Signal peptidase I from Actinomycetota posed a problem of mixed chemistry. Its site combined a hydrophobic helix, exposed backbone and aromatic patches interspersed with charged side chains, so a binder had to cover greasy surface while accommodating polar groups.

Target sequence: MRSSMGQPPSRDPQPRNESYPRGRRTPSAWIGLTSLLAVAGWTFLRHRPSRVAIEGPSMAPTLFPGDWVIVVAQRTYRRGAVVVVEHPGRPAYEIIKRLIGVPGDRVGERLLGPDEFWVEGEGPASTDSRHFGPVTRAELKARAIFVYRPRERRGVIR

Starting minibinder, 67 residues: ESFPPRVFRKFLDFIFGPGVPADDDGDPPDDRADRVRRTRLPDLTPAEAALFLFFFFLYFFFDDFFQ

The predicted pose of the binder on its target:
């Protein structure tokens, strides 16, 4: 037989003449909000975001010198994405171009092989795949997704 | 600054870049204008990342404060 329970005190002598400050939510609401923020933070980190300042005109009018952009790593880069690319002839030298072709695409007379990606700048005097040929998947480092500065140019990169 | 929140300082360094401007185009001049340098996200625990993301949303919501 279960023993009888000790009853907690049923009376609260708290006076009622104080106004209750309303600075806190219930514990359940705080746990839910905290969990949501933790998931958002974890999701953000897994994309390994980086910040880039645009200095050259090769992506005008999509990106202008003085633009500050957020770039993220992706497993697969799709045709039309603006990508950060390691220059094939200069290790650790990164440039930003538009991904024009992916494996299996035909770019001009060239059919791209399984590890061949074609990148081109949009502005004047771009040095890109028209000059150094296709790049490999290993050389595609990130996708530029968002201009955050200056404010008048803030937006998603298409 | 004696004791700013560590995460807020990491956020400011990320958004505004490291304090190291690249030397000017004294190196290979033909391609320097196209070069980008990435400022990587600092190492963060998941809890720090949540706070970092909160600061990121505050930056966009109160951008006049940061200008």
């Amino acid at each position: 037989m279960r023993s009888s329970m000790g009853q907690p005190p049923s009376r609260d002598p708290q006076p009622r003449n104080e106004s209750y400050p309303r600075g806190r939510r219930t514990p359940s609401a705080w746990i839910g909000l905290t969990s949501l923020l933790a998931v958002a933070g974890w999701t953000f980190l897994r994309h390994r975001p980086s910040r880039v300042a645009i200095e050259g005109p090769s992506m005008a009018p999509t990106l202008f010198p003085g633009d500050w952009v957020i770039v993220v790593a992706q497993r697969t880069y799709r045709r039309g994405a603006v990508v950060v690319v390691e220059h094939p002839g200069r290790p650790a030298y990164e440039i930003i171009k538009r991904l024009i072709g992916v494996p299996g695409d035909r770019v001009g007379e060239r059919l791209l092989g399984p590890d061949e990606f074609w990148v081109e700048g949009e502005g004047p005097a771009s040095t890109d795949s028209r000059h150094f040929g296709p790049v490999t998947r290993a050389e595609l480092k990130a996708r530029a997704i968002f201009v955050y500065r200056p404010r008048e140019r803030r937006g998603v990169i298409r | 600054e004696s004791f700013p929140p560590r995460v807020f300082r990491k956020f400011l360094d990320f958004i505004f870049g490291p304090g190291v401007p690249a030397d000017d185009d004294g190196d290979p001049p033909d391609d320097r204008a196209d070069r980008v340098r990435r400022t990587r996200l600092p190492d963060l625990t998941p809890a720090e990342a949540a706070l970092f993301l909160f600061f990121f949303f505050l930056y966009f919501f109160f951008d006049d404060f940061f200008q």

Nothing was measured in the laboratory; all structures and effects on binding were computed. Each trial applied swaps to the current lead, initially the starting design, and these were carried forward only where stated. Residues belong to the binder unless marked as the target's.

## Trial 1: F16W and R38Y

F16 lay against target W68, while strand residue R38 touched target S50, V52 and V71 and formed a salt bridge with target E94. The calculation disfavored the swaps. W16 shifted to target R149, and Y38 touched target V52, V84 and E94 without the charge pairing, a plausible cost.

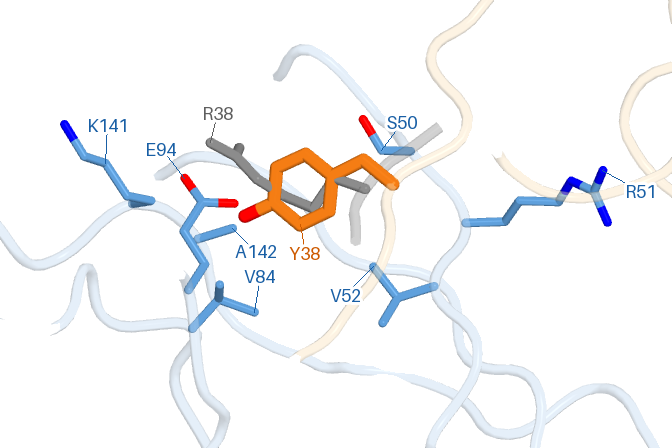
R38Y near target V52, V84 and E94, with the old side chain gray, the new one orange and target residues blue. Throughout, dashed lines are the polar contacts of just the one model drawn; the description keeps to bonds found in a majority of the models.

## Trial 2: F16L, D31E and F56Y

F16 contacted target W68, D31 bonded to target R90 and Y93, and F56 grazed target I70. By the model, this variant was far less likely to bind. It could not be placed reliably, leaving the cause unresolved.

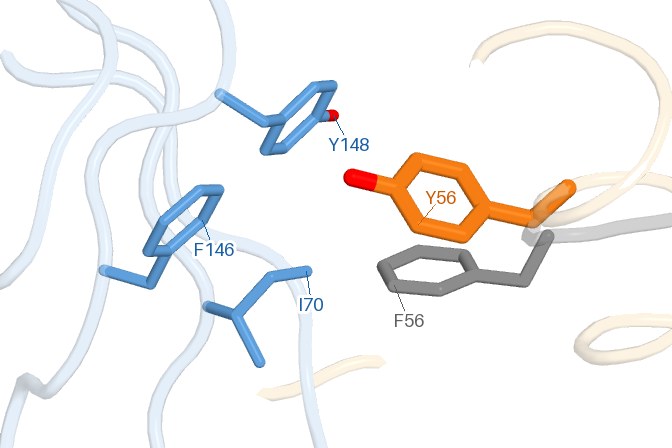
F56Y, overlaid on the earlier pose, near target I70, F146 and Y148.

## Trial 3: T39E and F60L

Strand residue T39 paired backbones with target R51, and F60, in the third helix, rested on target F146, Y148 and R154. The variant was predicted to bind more tightly and became the current lead. E39 kept the pairing and added a salt bridge to target R51, while L60 left target Y148 and hydrogen-bonded through its backbone to target R154. Either new bond may have helped.

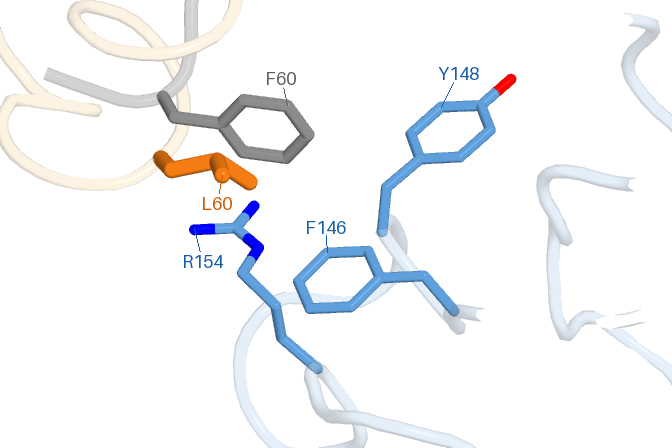
F60L beside target F146, Y148 and R154.

## Trial 4: E39Y and L60F

E39 engaged target R51, and L60 met target F146 and R154. Aromatic replacements were predicted to diminish binding. Y39 retained the backbone pairing without the salt bridge, and F60 lost hold of target R154, suggesting that the polar contacts with these arginines mattered.

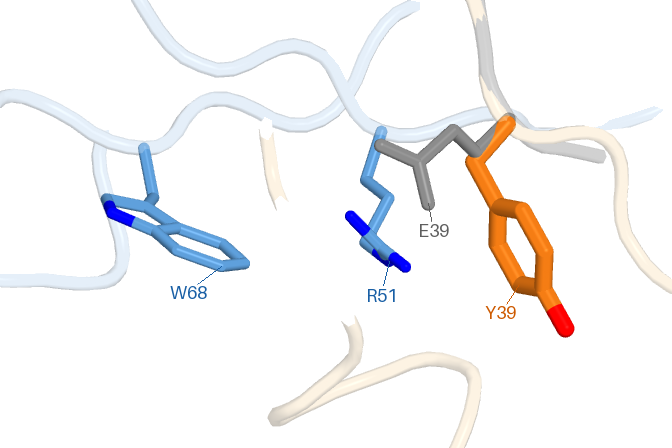
E39Y beside target R51 and W68.

## Trial 5: F14D and R35V

In the first helix, F14 covered target S50, R51 and I70; loop residue R35 contacted target A92 and Y93. The pair was strongly disfavored by the calculation. No dependable pose emerged, although putting a charge against hydrophobic target I70 was a possible cause.

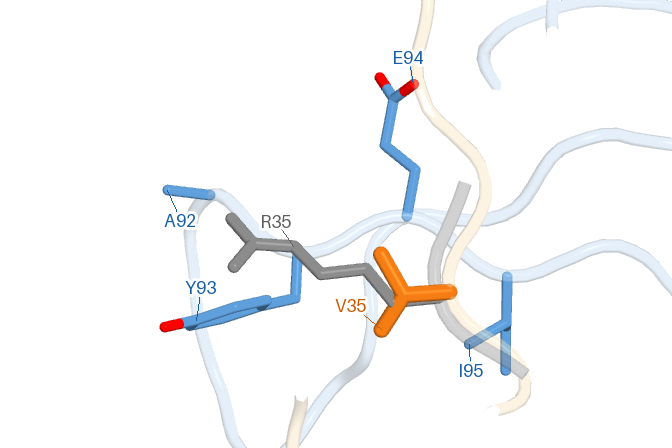
R35V near target A92 and Y93.

## Trial 6: G17L and L53G

The loop backbone at G17 bonded to target R51, and L53, in the third helix, leaned on target F44. Weaker binding was predicted. L17 preserved its bond, but G53 only brushed target G41 and L45. Removing this leucine probably sacrificed hydrophobic packing between the helices.

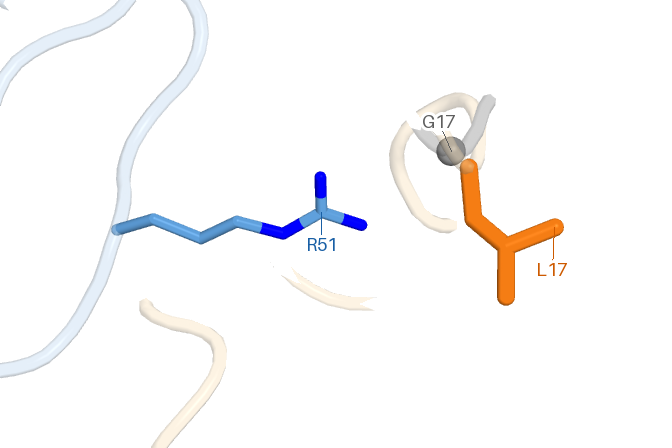
G17L beside target R51.

## Trial 7: I15V and A49E

I15 contacted target Y148 and R149, while A49 faced G41 and L45 on the target helix. The model rated the variant less likely to bind. V15 kept its partners and E49 gained a salt bridge to target R48, but third-helix packing against target L37, F146 and Y148 was lost. The larger glutamate may have displaced that helix.

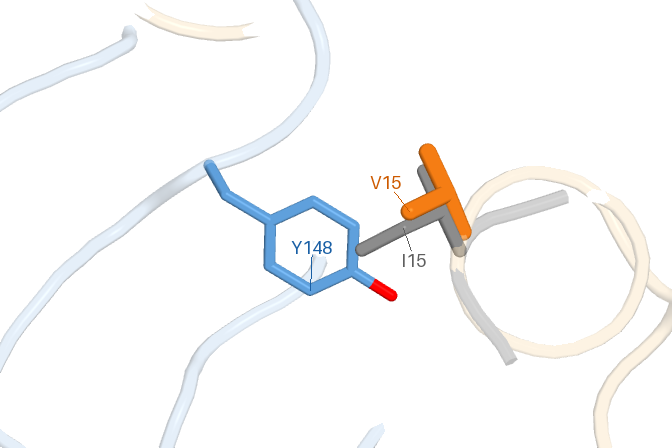
I15V beside target Y148.

## Trial 8: F14Y, E39W and L41Q

F14 touched target S50, R51 and I70, E39 paired with target R51, and loop residue L41 lay on target F44 and P49. Together, the swaps were predicted to diminish binding sharply. Y14 lost target I70, W39 lacked the salt bridge, and Q41 left target F44. Added polarity at hydrophobic contacts likely contributed.

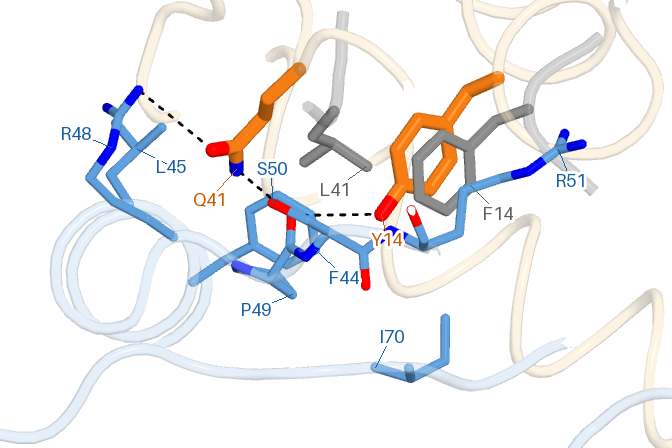
F14Y and L41Q among target F44, P49, R51 and I70.

## Trial 9: D34M and R40N

D34, in the second helix, made a hydrogen bond to target S58 and a salt bridge to target K97; R40 scarcely reached target P49 and S50. Predicted binding was essentially unchanged. M34 settled against target G56, S58 and M59, and N40 bonded to target S50, perhaps offsetting the lost polar bonds.

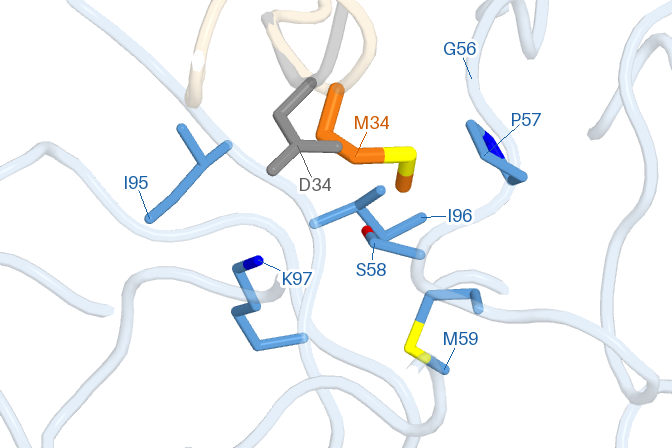
D34M near target S58, M59 and K97.

## Trial 10: F14M and R40M

The F14 ring sat against target S50, R51 and I70, whereas R40 made only glancing contact. The variant was predicted to bind much more weakly. Its placement was uncertain, but the earlier tolerance of R40N pointed toward loss of the ring.

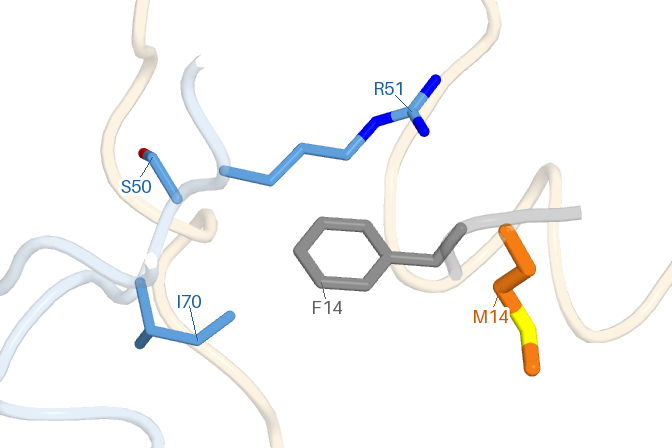
F14M, overlaid on the earlier pose, near target S50, R51 and I70.

## Trial 11: L41N and D63S

L41 covered target F44 and P49, while D63, in the terminal loop, touched target R151 and formed a salt bridge with target R154. The calculation heavily disfavored these swaps and gave no reliable pose. As in trial 8, a polar residue at position 41 was a suspect.

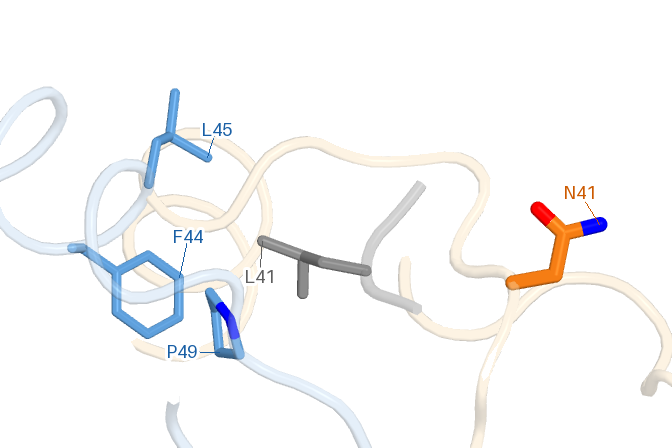
L41N, overlaid on the earlier pose, near target F44, L45 and P49.

## Trial 12: T45W and D63I

Loop residue T45 skimmed target L45, and D63 engaged target R151 and R154. Binding became less likely, by the model. W45 found no stable partner, and I63 kept only target R151. F52 also lost target F44, so the bulky tryptophan may have disturbed nearby packing.

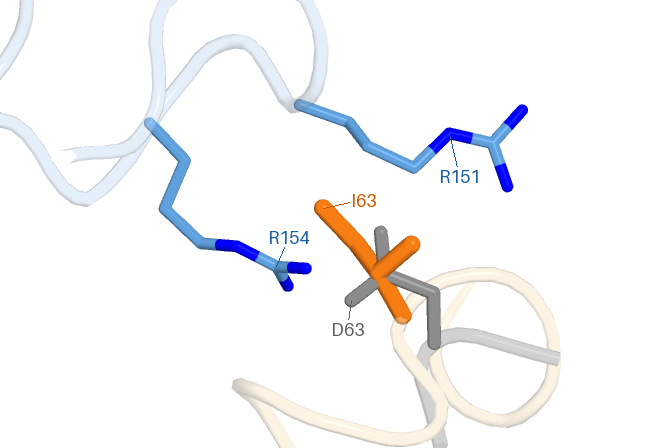
D63I beside target R151 and R154.

## Trial 13: A50G and D63P

A50, in the third helix, touched target L37, and D63 again started beside target R151 and R154. The calculation favored this pair, which entered the current lead. G50 made only faint contact and P63 rested on target R151, while P46 gained target A38 and R38 gained target K141. A subtle repositioning may explain the result; the salt bridge at position 63 appeared dispensable.

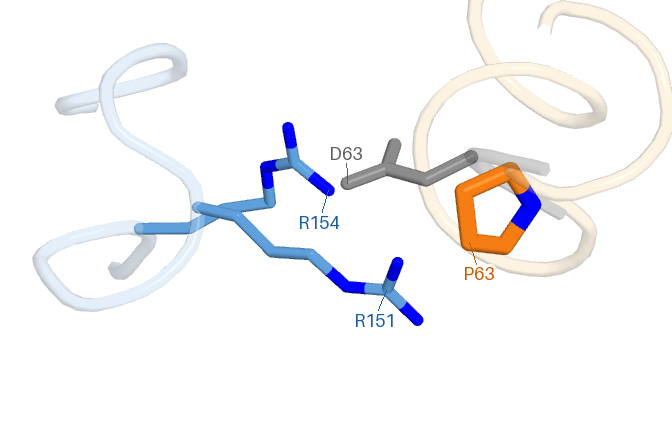
D63P beside target R151 and R154.

## Trial 14: E39Q and A47E

E39 held its salt bridge to target R51, and A47 grazed target A38. The model saw little difference. Q39 hydrogen-bonded to the same arginine, and E47 packed against target A38. A neutral polar partner for target R51 therefore seemed adequate.

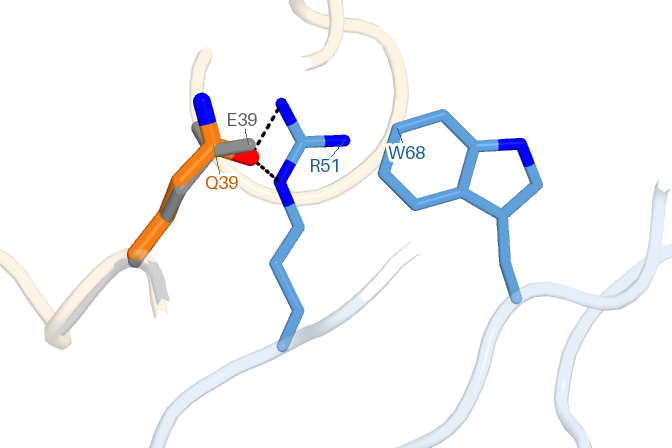
E39Q beside target R51 and W68.

## Trial 15: A22S and D34A

Loop residue A22 lightly touched target E55, while D34 bonded to target S58 and K97. Predicted binding stayed about level. Both new residues made only marginal contact, but R32 picked up target K97, A125 and S126, possibly compensating for the missing aspartate.

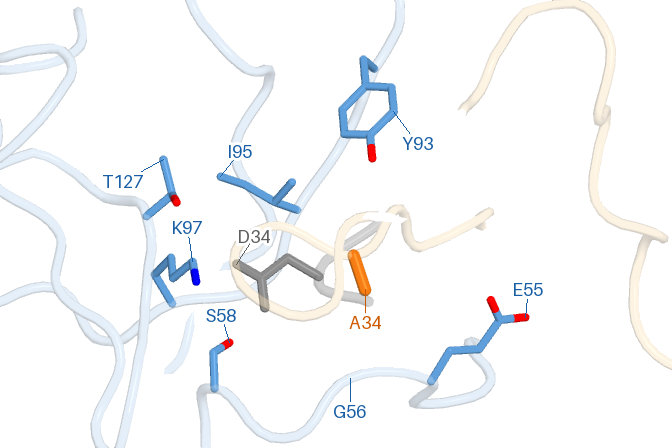
D34A near target G56, S58 and K97.

## Trial 16: G17T, G19P and A47V

G17 bonded through its backbone to target R51, G19 hardly touched target R51 and W68, and A47 just reached target A38. The swaps were predicted to boost binding and joined the current lead. T17 kept the bond, P19 nestled against target R51, V52, A53 and W68, and V47 met target T34 and A38. Fuller packing and a stiffer loop were plausible reasons, although no swap was tested alone.

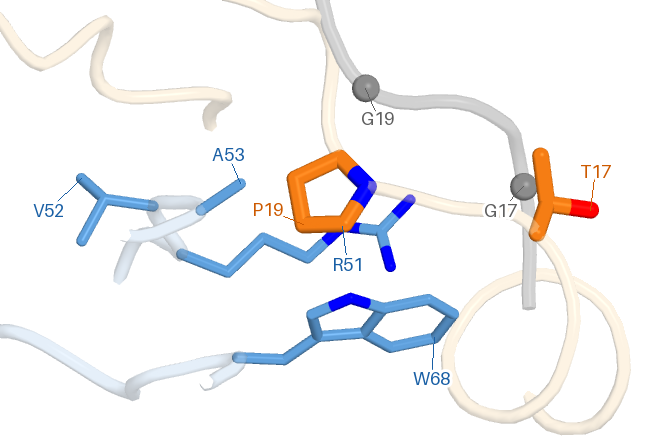
G19P and G17T near target R51, V52, A53 and W68.

## Trial 17: A22P, A33R and R40P

The backbones of A22 and A33 bonded to target E55 and G56, respectively, and R40 skirted target P49 and S50. The calculation had no clear preference. P22 lost its bond, R33 retained its own, and P40 remained peripheral, suggesting that these side chains contributed little.

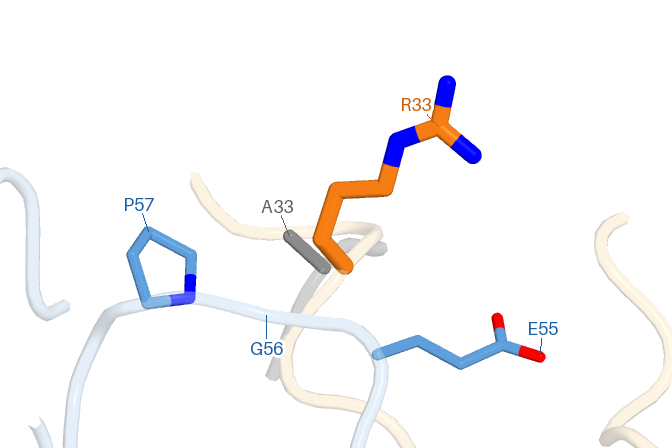
A33R near target E55, G56 and P57.

## The resulting design

The best design came from trial 16 and carried G17T, G19P, T39E, A47V, A50G, F60L and D63P. By the model, it was far more likely to bind than the start, and its interface was predicted with confidence.

Final sequence: ESFPPRVFRKFLDFIFTPPVPADDDGDPPDDRADRVRRERLPDLTPVEAGLFLFFFFLYLFFPDFFQ

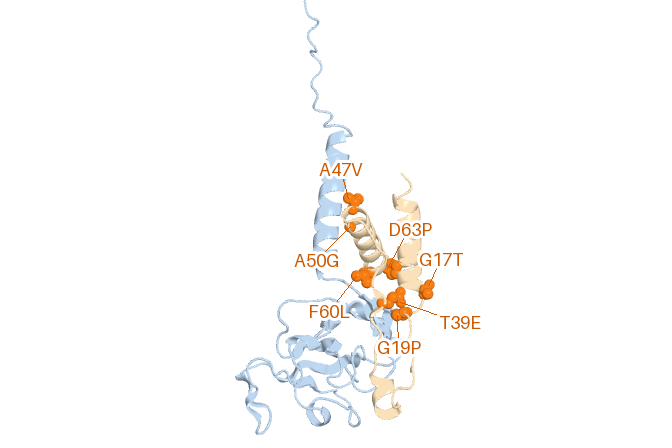
The final complex, with the target pale blue, the binder pale orange and side chains that differ from the start as orange spheres.

## What the predictions favored

The predictions favored backbone pairing flanked by hydrophobic packing, though swaps always came in groups and individual roles remained inferences. A33, V36 and E39 paired with the backbone of target G56, E94 and R51, respectively. R38 supplied a positive charge for target E94, and position 39 suited glutamate or glutamine, both able to bond to target R51.

Around this core, the preferred designs placed phenylalanine at 14 against target I70, isoleucine at 15 against target Y148, proline at 19 against target W68, and leucines at 41 and 53 against target F44. Compact residues at 47, 49 and 50 faced the target helix, and leucine at 60 met target F146 and R154. Positions 22, 33, 34 and 40 tolerated change, and 63 did not require a charge.

The calculations argued most strongly against replacing F14 or making L41 polar. They also disfavored variants with aromatics at 38 or 39, tryptophan at 45, glutamate at 49 or glycine at 53.